# A nanobody against a Lactobacillus helix-turn-helix protein

How do you grip a surface where greasy side chains sit among charged ones? Covering an apolar group is favorable, but covering a charge is costly unless something replaces the water around it. That is the problem posed by our target, a helix-turn-helix domain-containing protein from Lactobacillus, or possibly one domain of it.

The target sequence: MPIEERLEKTQKEIESEIRIAMLEKDTTQSQLAEDLNLSKNVVSEAVRGYNTPRAKKARKKIRRWLGMEESNE

The starting nanobody: QVQLVESGGGLVQPGGRLRLSCAASGFTFSGYVLQWYRQSPGTERELVAAIGRTGTRTDYGDSVKGRFTISRDNAKTTVYLEMNSLKPEDTATYYCSAYRFFRPYWGRGTQVTVSS

Here is the predicted structure of the unmutated complex.
Amino acid sequence: MPIEERLEKTQKEIESEIRIAMLEKDTTQSQLAEDLNLSKNVVSEAVRGYNTPRAKKARKKIRRWLGMEESNE
Amino acid sequence: QVQLVESGGGLVQPGGRLRLSCAASGFTFSGYVLQWYRQSPGTERELVAAIGRTGTRTDYGDSVKGRFTISRDNAKTTVYLEMNSLKPEDTATYYCSAYRFFRPYWGRGTQVTVSS
């Protein structure tokens, strides 16, 4: 498969995992932004799997908050 | 023992409807997010719909929004997928899944075929 298609699927996989974890914790992107002291735009970028430094940093906080990365880190 | 058993699949014409059911046992159903995934030969499995523990929050894949509805009945330990306006592109094996803390359980799948 072309590398671009694999990257697209990876971003969709990231987004699906986070959205399912958000349903598990009964939370929303707005609530995450408030709880983690992040802007709504940064949370949206993080959830959508963007590879910018700020999106990656925010996504790590979001995943840890949602219990997706086994809380130590 | 955990079990997820899908039913309600079949052959249907384009524009038709089907209702899938997934009966669950062996775990505390109300504590899990329920999902439907689908997979066609030669493609990767994709999320179709997901529903939160209480049933008040749902999420849908873009290609099925407005046509499919996920619901759950915690008393009957069953999750449903109401499928309307079916298209040939919806042809796939549909899998029920229950998710909590990186521990997904999967059903065996039910075939949905949309063809003239």

Every structure here is a computed model, and every gain or loss in binding is a prediction that no experiment has checked. Residues are numbered sequentially along each chain, without an antibody numbering scheme. We compare each mutant with the reference, the best design so far, beginning with the starting nanobody.

## 1. Val33Phe

Val33Phe, in CDR1, underperforms in silico. The valine rests against the target's Leu23 and Glu24, while the mutant cannot be placed reliably. A ring may be too bulky here, so we keep valine.

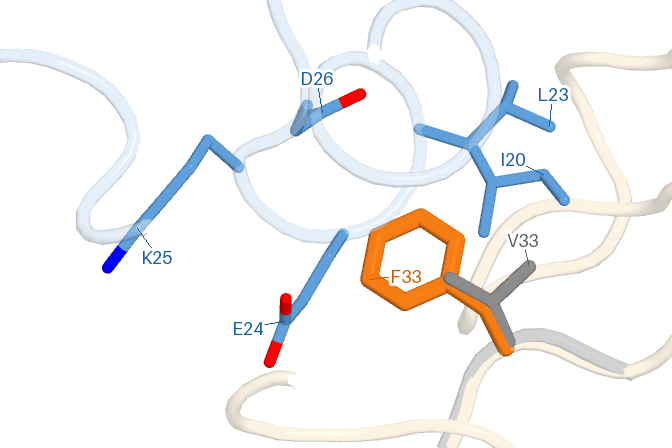
Val33Phe laid onto the earlier pose near target Ile20, Leu23 and Glu24, with the old side chain gray, the new one orange and target residues blue. These views use one predicted model apiece and draw its polar contacts as dashes; some don't hold up in repeat predictions, and the text doesn't count them.

## 2. Val33Asn/Phe102His

The double mutant Val33Asn/Phe102His also underperforms in silico. Both mutations add polarity: in CDR1 beside target Leu23 and Glu24, and in CDR3, where Phe102 lies against target Gly67 and Met68. No trustworthy pose emerges, and we cannot apportion the blame.

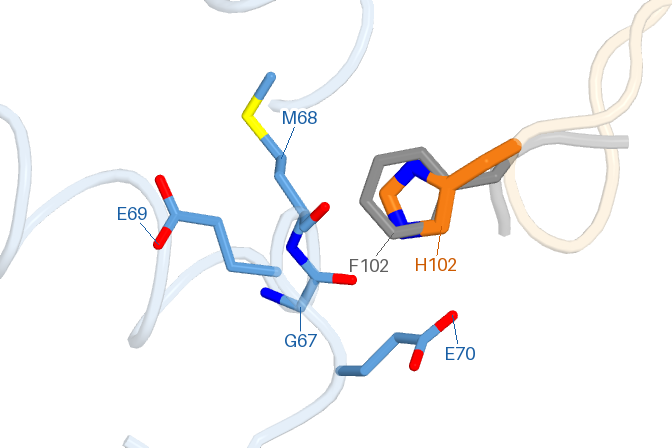
Phe102His laid onto the earlier pose near target Gly67 and Met68.

## 3. Gly52Leu/Arg100Asn

With Gly52Leu/Arg100Asn, the nanobody underperforms the reference in silico. Gly52 in CDR2 only grazes target Leu23, as Arg100 in CDR3 does target Glu24. The mutant's pose is uncertain, so contacts offer no explanation.

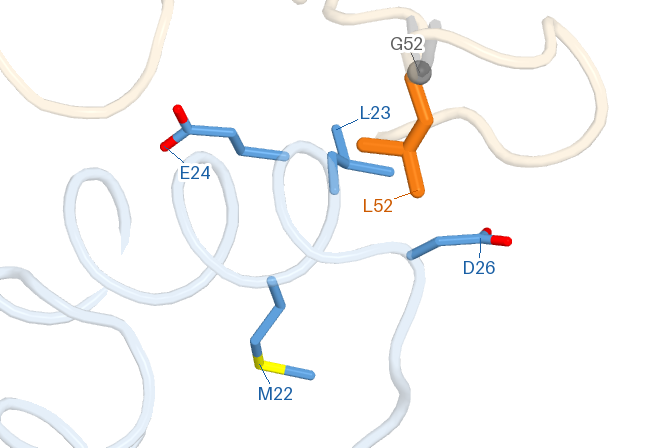
Gly52Leu laid onto the earlier pose near target Leu23 and Asp26.

## 4. Gly52Asn

Gly52Asn outperforms the reference in silico. Where glycine hardly reaches the target, asparagine settles against Leu23 and hydrogen-bonds to Asp26. A short amide seems well suited to this border between an apolar side chain and a carboxylate. This mutant becomes the reference.

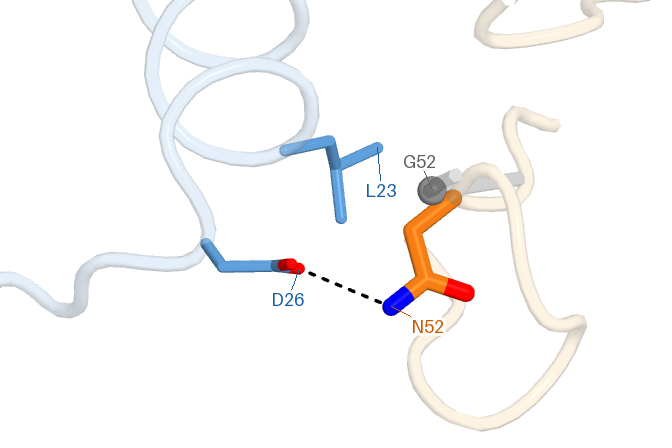
Gly52Asn beside target Leu23 and Asp26.

## 5. Arg53Lys

Next door in CDR2, Arg53Lys makes no real difference in silico. Arginine hydrogen-bonds to the backbone of target Glu24, whereas lysine keeps the charge but only brushes that residue. The bond appears dispensable, and the reference stands.

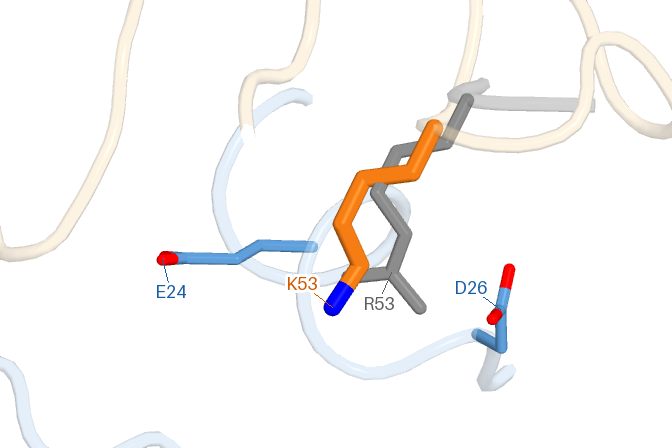
Arg53Lys near target Glu24 and Asp26.

## 6. Pro104Phe

Pro104Phe, in CDR3, outperforms the reference in silico by a wide margin. Proline makes no lasting contact, but phenylalanine lies against target Ile20. The nanobody's framework Tyr37 now meets Ile20 too, its Tyr99 reaches target Ala21, and its Phe102 reaches target Glu69.

The ring probably completes a hydrophobic enclosure around the isoleucine, and removing proline may also let the loop settle differently. We carry it forward with Asn52.

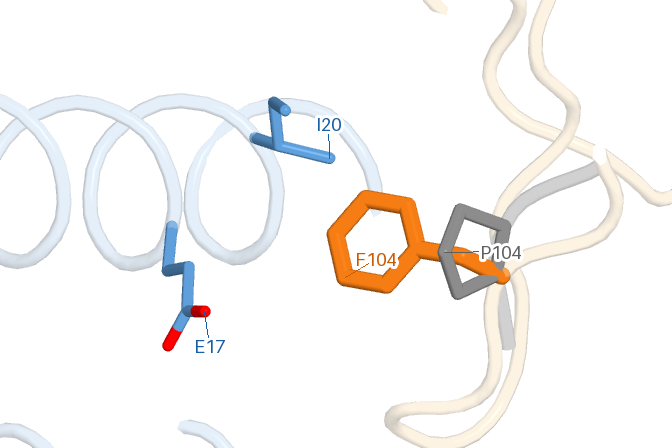
Pro104Phe beside target Glu17 and Ile20.

## 7. Tyr99Arg

Tyr99Arg, also in CDR3, badly underperforms in silico. Tyrosine covers target Ile20, Ala21 and Glu24, while arginine merely skims the area. The nanobody's Tyr37 and Phe104 lose Ile20, and its Glu44 loses a hydrogen bond to target Thr10. Even with glutamates nearby, a flexible cation seems a poor substitute for a ring that supports the enclosure.

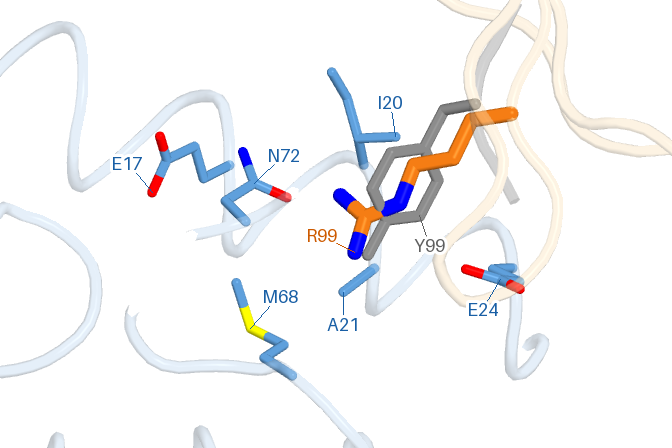
Tyr99Arg near target Glu17, Ile20, Ala21 and Glu24.

## 8. Phe101Met

Phe101Met performs on a par with the reference in silico. This CDR3 residue hydrogen-bonds to target Glu24 through its backbone, which methionine does equally well. The nanobody's Arg53 and Arg57 gain contacts with target Glu24 and Asp26, respectively, while its Phe102 loses target Glu69. The ring looks unnecessary, but the reference is unchanged.

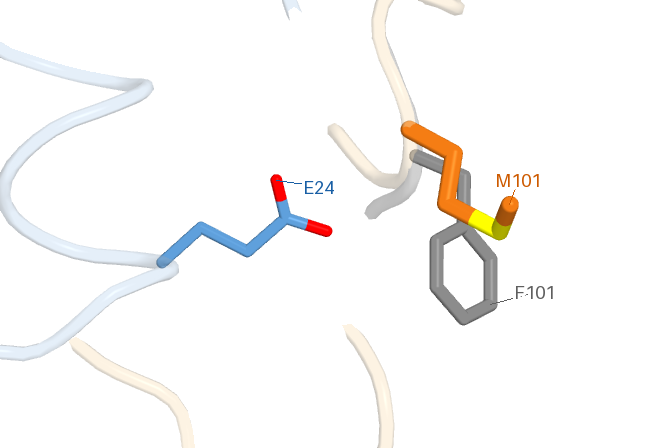
Phe101Met beside target Glu24.

## 9. Phe104Tyr

In silico, Phe104Tyr is level with the reference. Either ring sits against target Ile20, suggesting that the aromatic surface matters and the hydroxyl adds little. Phenylalanine stays.

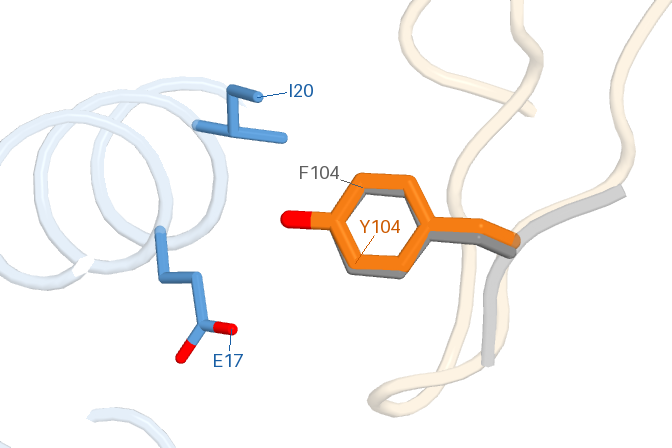
Phe104Tyr beside target Glu17 and Ile20.

## 10. Arg53Gly

Arg53Gly leaves performance in silico essentially unchanged. In the current reference, Arg53 only grazes target Glu24 and Asp26. Glycine has no persistent contact, but the nanobody's Arg57 forms a salt bridge with Asp26, perhaps compensating. We retain Arg53, though it seems to contribute little.

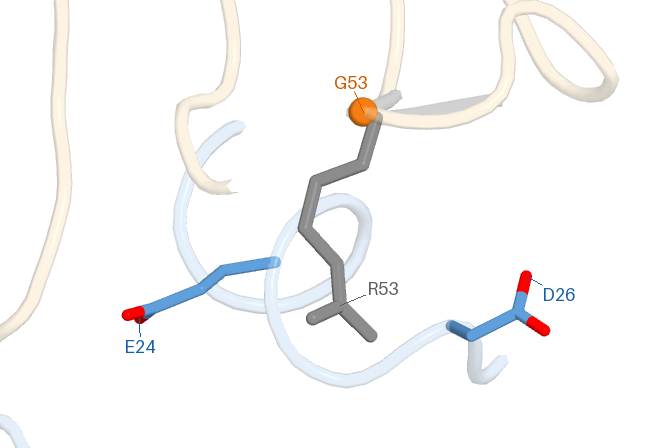
Arg53Gly near target Glu24 and Asp26.

## 11. Ile51Phe/Phe102Val

Ile51Phe/Phe102Val underperforms sharply in silico. CDR2 position 51 scarcely meets target Leu23 with either side chain. Valine at 102 gives up phenylalanine's contacts with target Met68, Glu69 and Glu70, and just brushes Gly67.

Although the nanobody's Arg53 regains its bond to the target's Glu24 backbone, framework Tyr37 and Leu47 lose target Ile20 and Ser16, respectively. The interface may have shifted, and either mutation could be responsible.

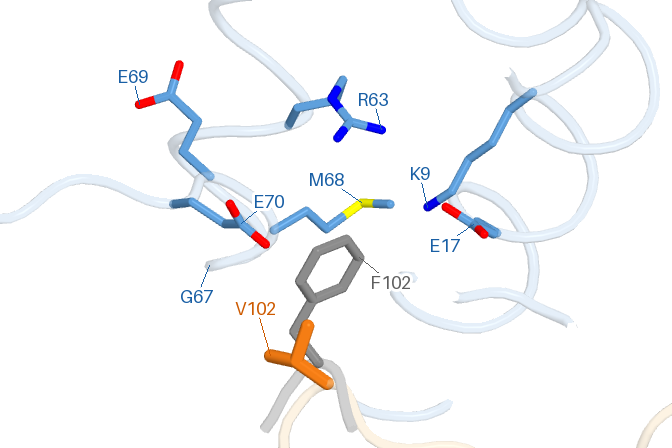
Phe102Val near target Gly67, Met68, Glu69 and Glu70.

## 12. Arg57Leu/Phe102Trp

The pair Arg57Leu/Phe102Trp underperforms in silico. In CDR2, leucine replaces a loosely engaged arginine and presses against target Asp26, offering that carboxylate no polar partner. Tryptophan keeps target Met68 but loses Glu69 and Glu70. Either change could be costly, and we keep neither.

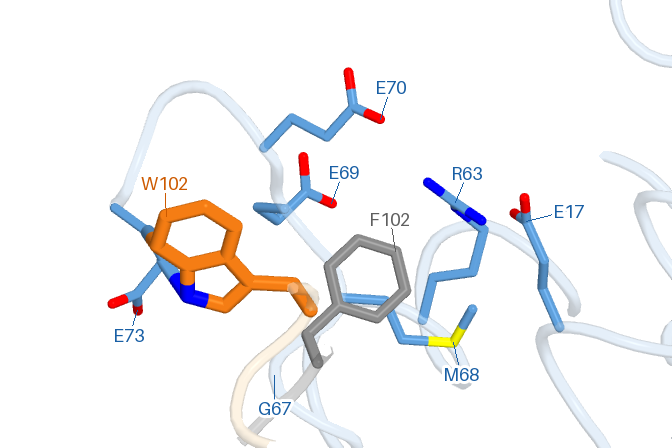
Phe102Trp near target Met68, Glu69 and Glu70.

## 13. Phe101Ser/Phe102Gly

Phe101Ser/Phe102Gly outperforms the reference in silico. Serine preserves the backbone hydrogen bond to target Glu24 and adds one through its side chain. Glycine only skims the target loop from Gly67 to Glu70, and the nanobody's Arg57 settles against target Asp26.

So close packing at 102 is not essential. The hydroxyl may satisfy the glutamate, or glycine may relax CDR3, but we cannot separate these effects. Both mutations enter the reference.

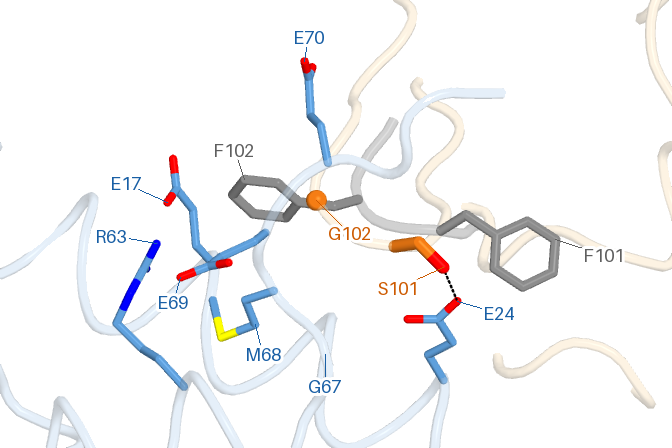
Phe101Ser/Phe102Gly near target Glu24 and the loop from Gly67 to Glu70.

## 14. Phe104Tyr

On this new background, Phe104Tyr again ties with the reference in silico. Phenylalanine now touches target Glu17 as well as Ile20, while tyrosine retains only Ile20. The isoleucine contact looks like the important one, and we stay with phenylalanine.

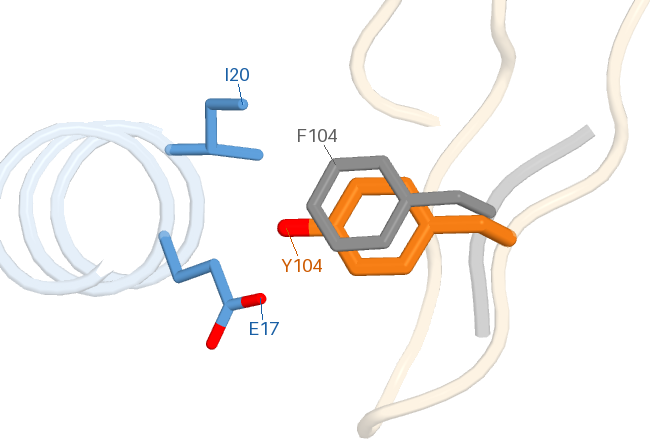
Phe104Tyr with target Glu17 and Ile20.

## 15. Asp59Phe

Asp59Phe, in CDR2, is about neutral in silico. Aspartate's salt bridge with target Arg19 gives way to a ring lying against that arginine, and the nanobody's Tyr60 loses its backbone hydrogen bond to it. Aromatic packing plausibly offsets the lost polar contacts. Aspartate remains.

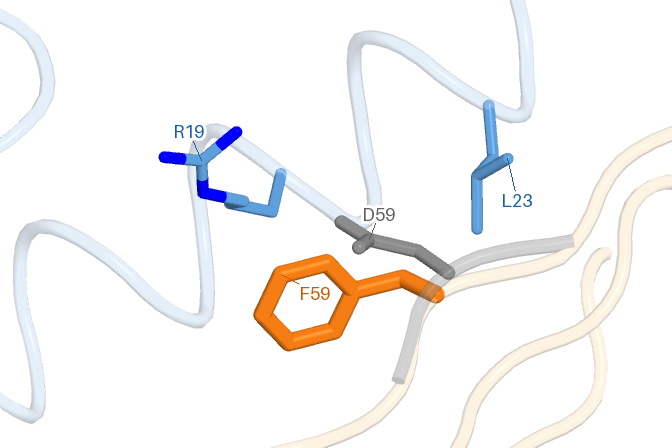
Asp59Phe near target Arg19 and Leu23.

## 16. Gly31Asp

Gly31Asp neither outperforms nor underperforms in silico. Neither residue at this CDR1 position engages the target consistently, so the new charge probably just faces water. We leave it out.

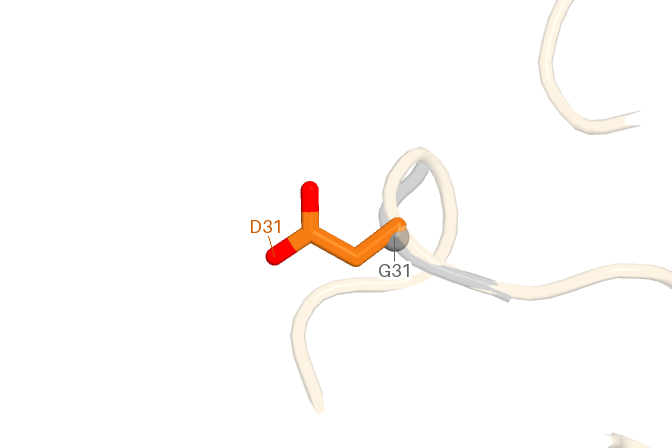
Gly31Asp, with no target residue close enough to be drawn.

## 17. Tyr99Phe

Tyr99Phe underperforms the reference in silico. The ring still covers target Ile20, Ala21 and Glu24, but the nanobody's Ser101 loses its side-chain hydrogen bond to Glu24. The tyrosine hydroxyl may help organize the polar groups around that glutamate. Taken with Tyr99Arg, this suggests that both ring and hydroxyl matter, and tyrosine stays.

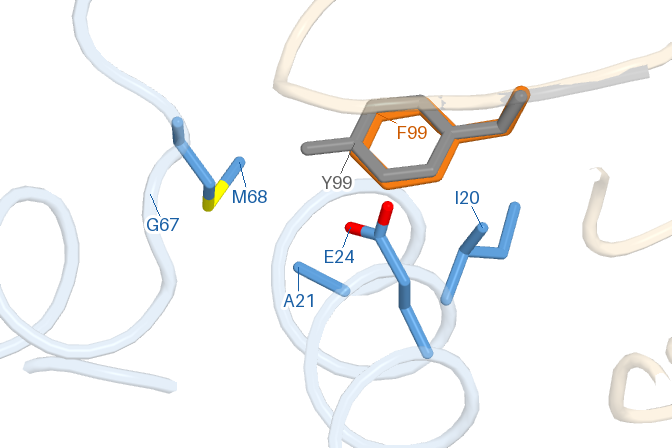
Tyr99Phe beside target Ile20, Ala21 and Glu24.

## 18. Arg57Asn

Arg57Asn roughly matches the reference in silico. Arginine leans on target Asp26, asparagine leans on target Leu23, and the nanobody's Tyr60 loses its backbone bond to target Arg19. A positive charge seems optional here, but with nothing gained we keep arginine.

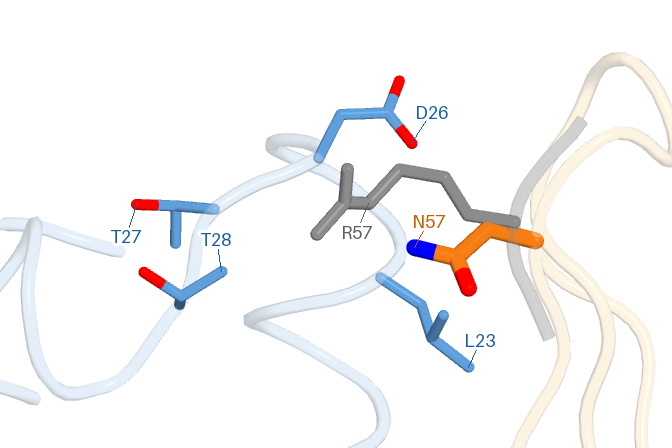
Arg57Asn near target Leu23 and Asp26.

## 19. Asn52Arg/Ser101Thr

Asn52Arg/Ser101Thr underperforms in silico. Arginine trades asparagine's Leu23 contact and Asp26 hydrogen bond on the target for a salt bridge to Asp26. The nanobody's Arg57 also pairs with that aspartate and touches Leu23. Threonine keeps the backbone bond to target Glu24 but lacks serine's side-chain bond.

The new salt bridges may not repay the lost hydrogen bonds, though neither mutation is isolated. The reference holds.

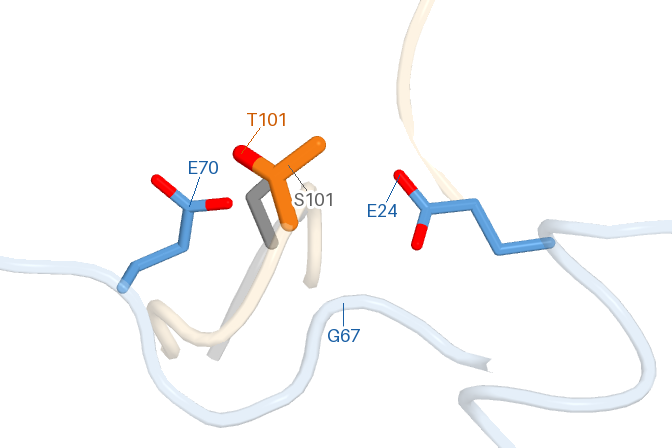
Ser101Thr near target Glu24, Gly67 and Glu70.

## The resulting design

The best design is mutant 13, which carries Gly52Asn/Phe101Ser/Phe102Gly/Pro104Phe. It far outperforms the starting nanobody in silico, and its interface is predicted with confidence.

Its sequence: QVQLVESGGGLVQPGGRLRLSCAASGFTFSGYVLQWYRQSPGTERELVAAINRTGTRTDYGDSVKGRFTISRDNAKTTVYLEMNSLKPEDTATYYCSAYRSGRFYWGRGTQVTVSS

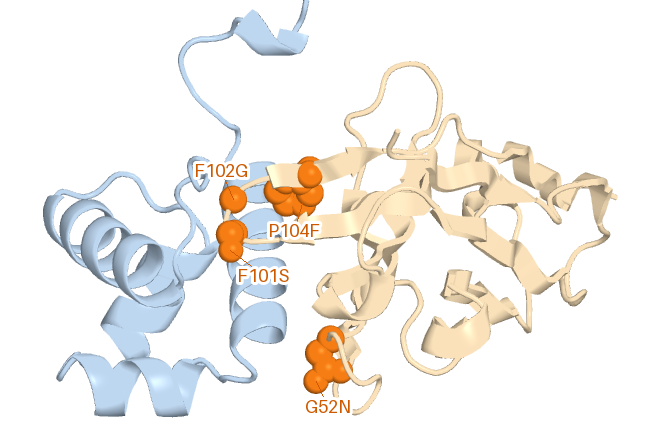
The whole final complex, with the target pale blue, the nanobody pale orange and the side chains that differ from the start as orange spheres.

## What this target wants

Above all, the predictions favor enclosing the target's Ile20. The nanobody surrounds it with Val33, Gln35, Tyr37, Leu47, Tyr99 and Phe104. Position 104 takes either phenylalanine or tyrosine, position 99 prefers tyrosine, and position 33 does best with valine among the residues tried.

Around that center, the models favor small, neutral hydrogen-bond donors for the target's acids: Asn52 for Asp26, and Ser101, tested only alongside Gly102, for Glu24. The nanobody's Glu44, Glu46 and Asp59 add polar contacts with target Thr10, Lys12 and Arg19, respectively, although phenylalanine serves about as well at 59. Nanobody positions 31, 53 and 57 tolerate the single mutations tried.

The predictions argue against bulk at nanobody position 33 and against removing the ring or hydroxyl at 99. They also give no support to adding arginines simply because the target offers acids: a close fit appears to count for more than opposite charge.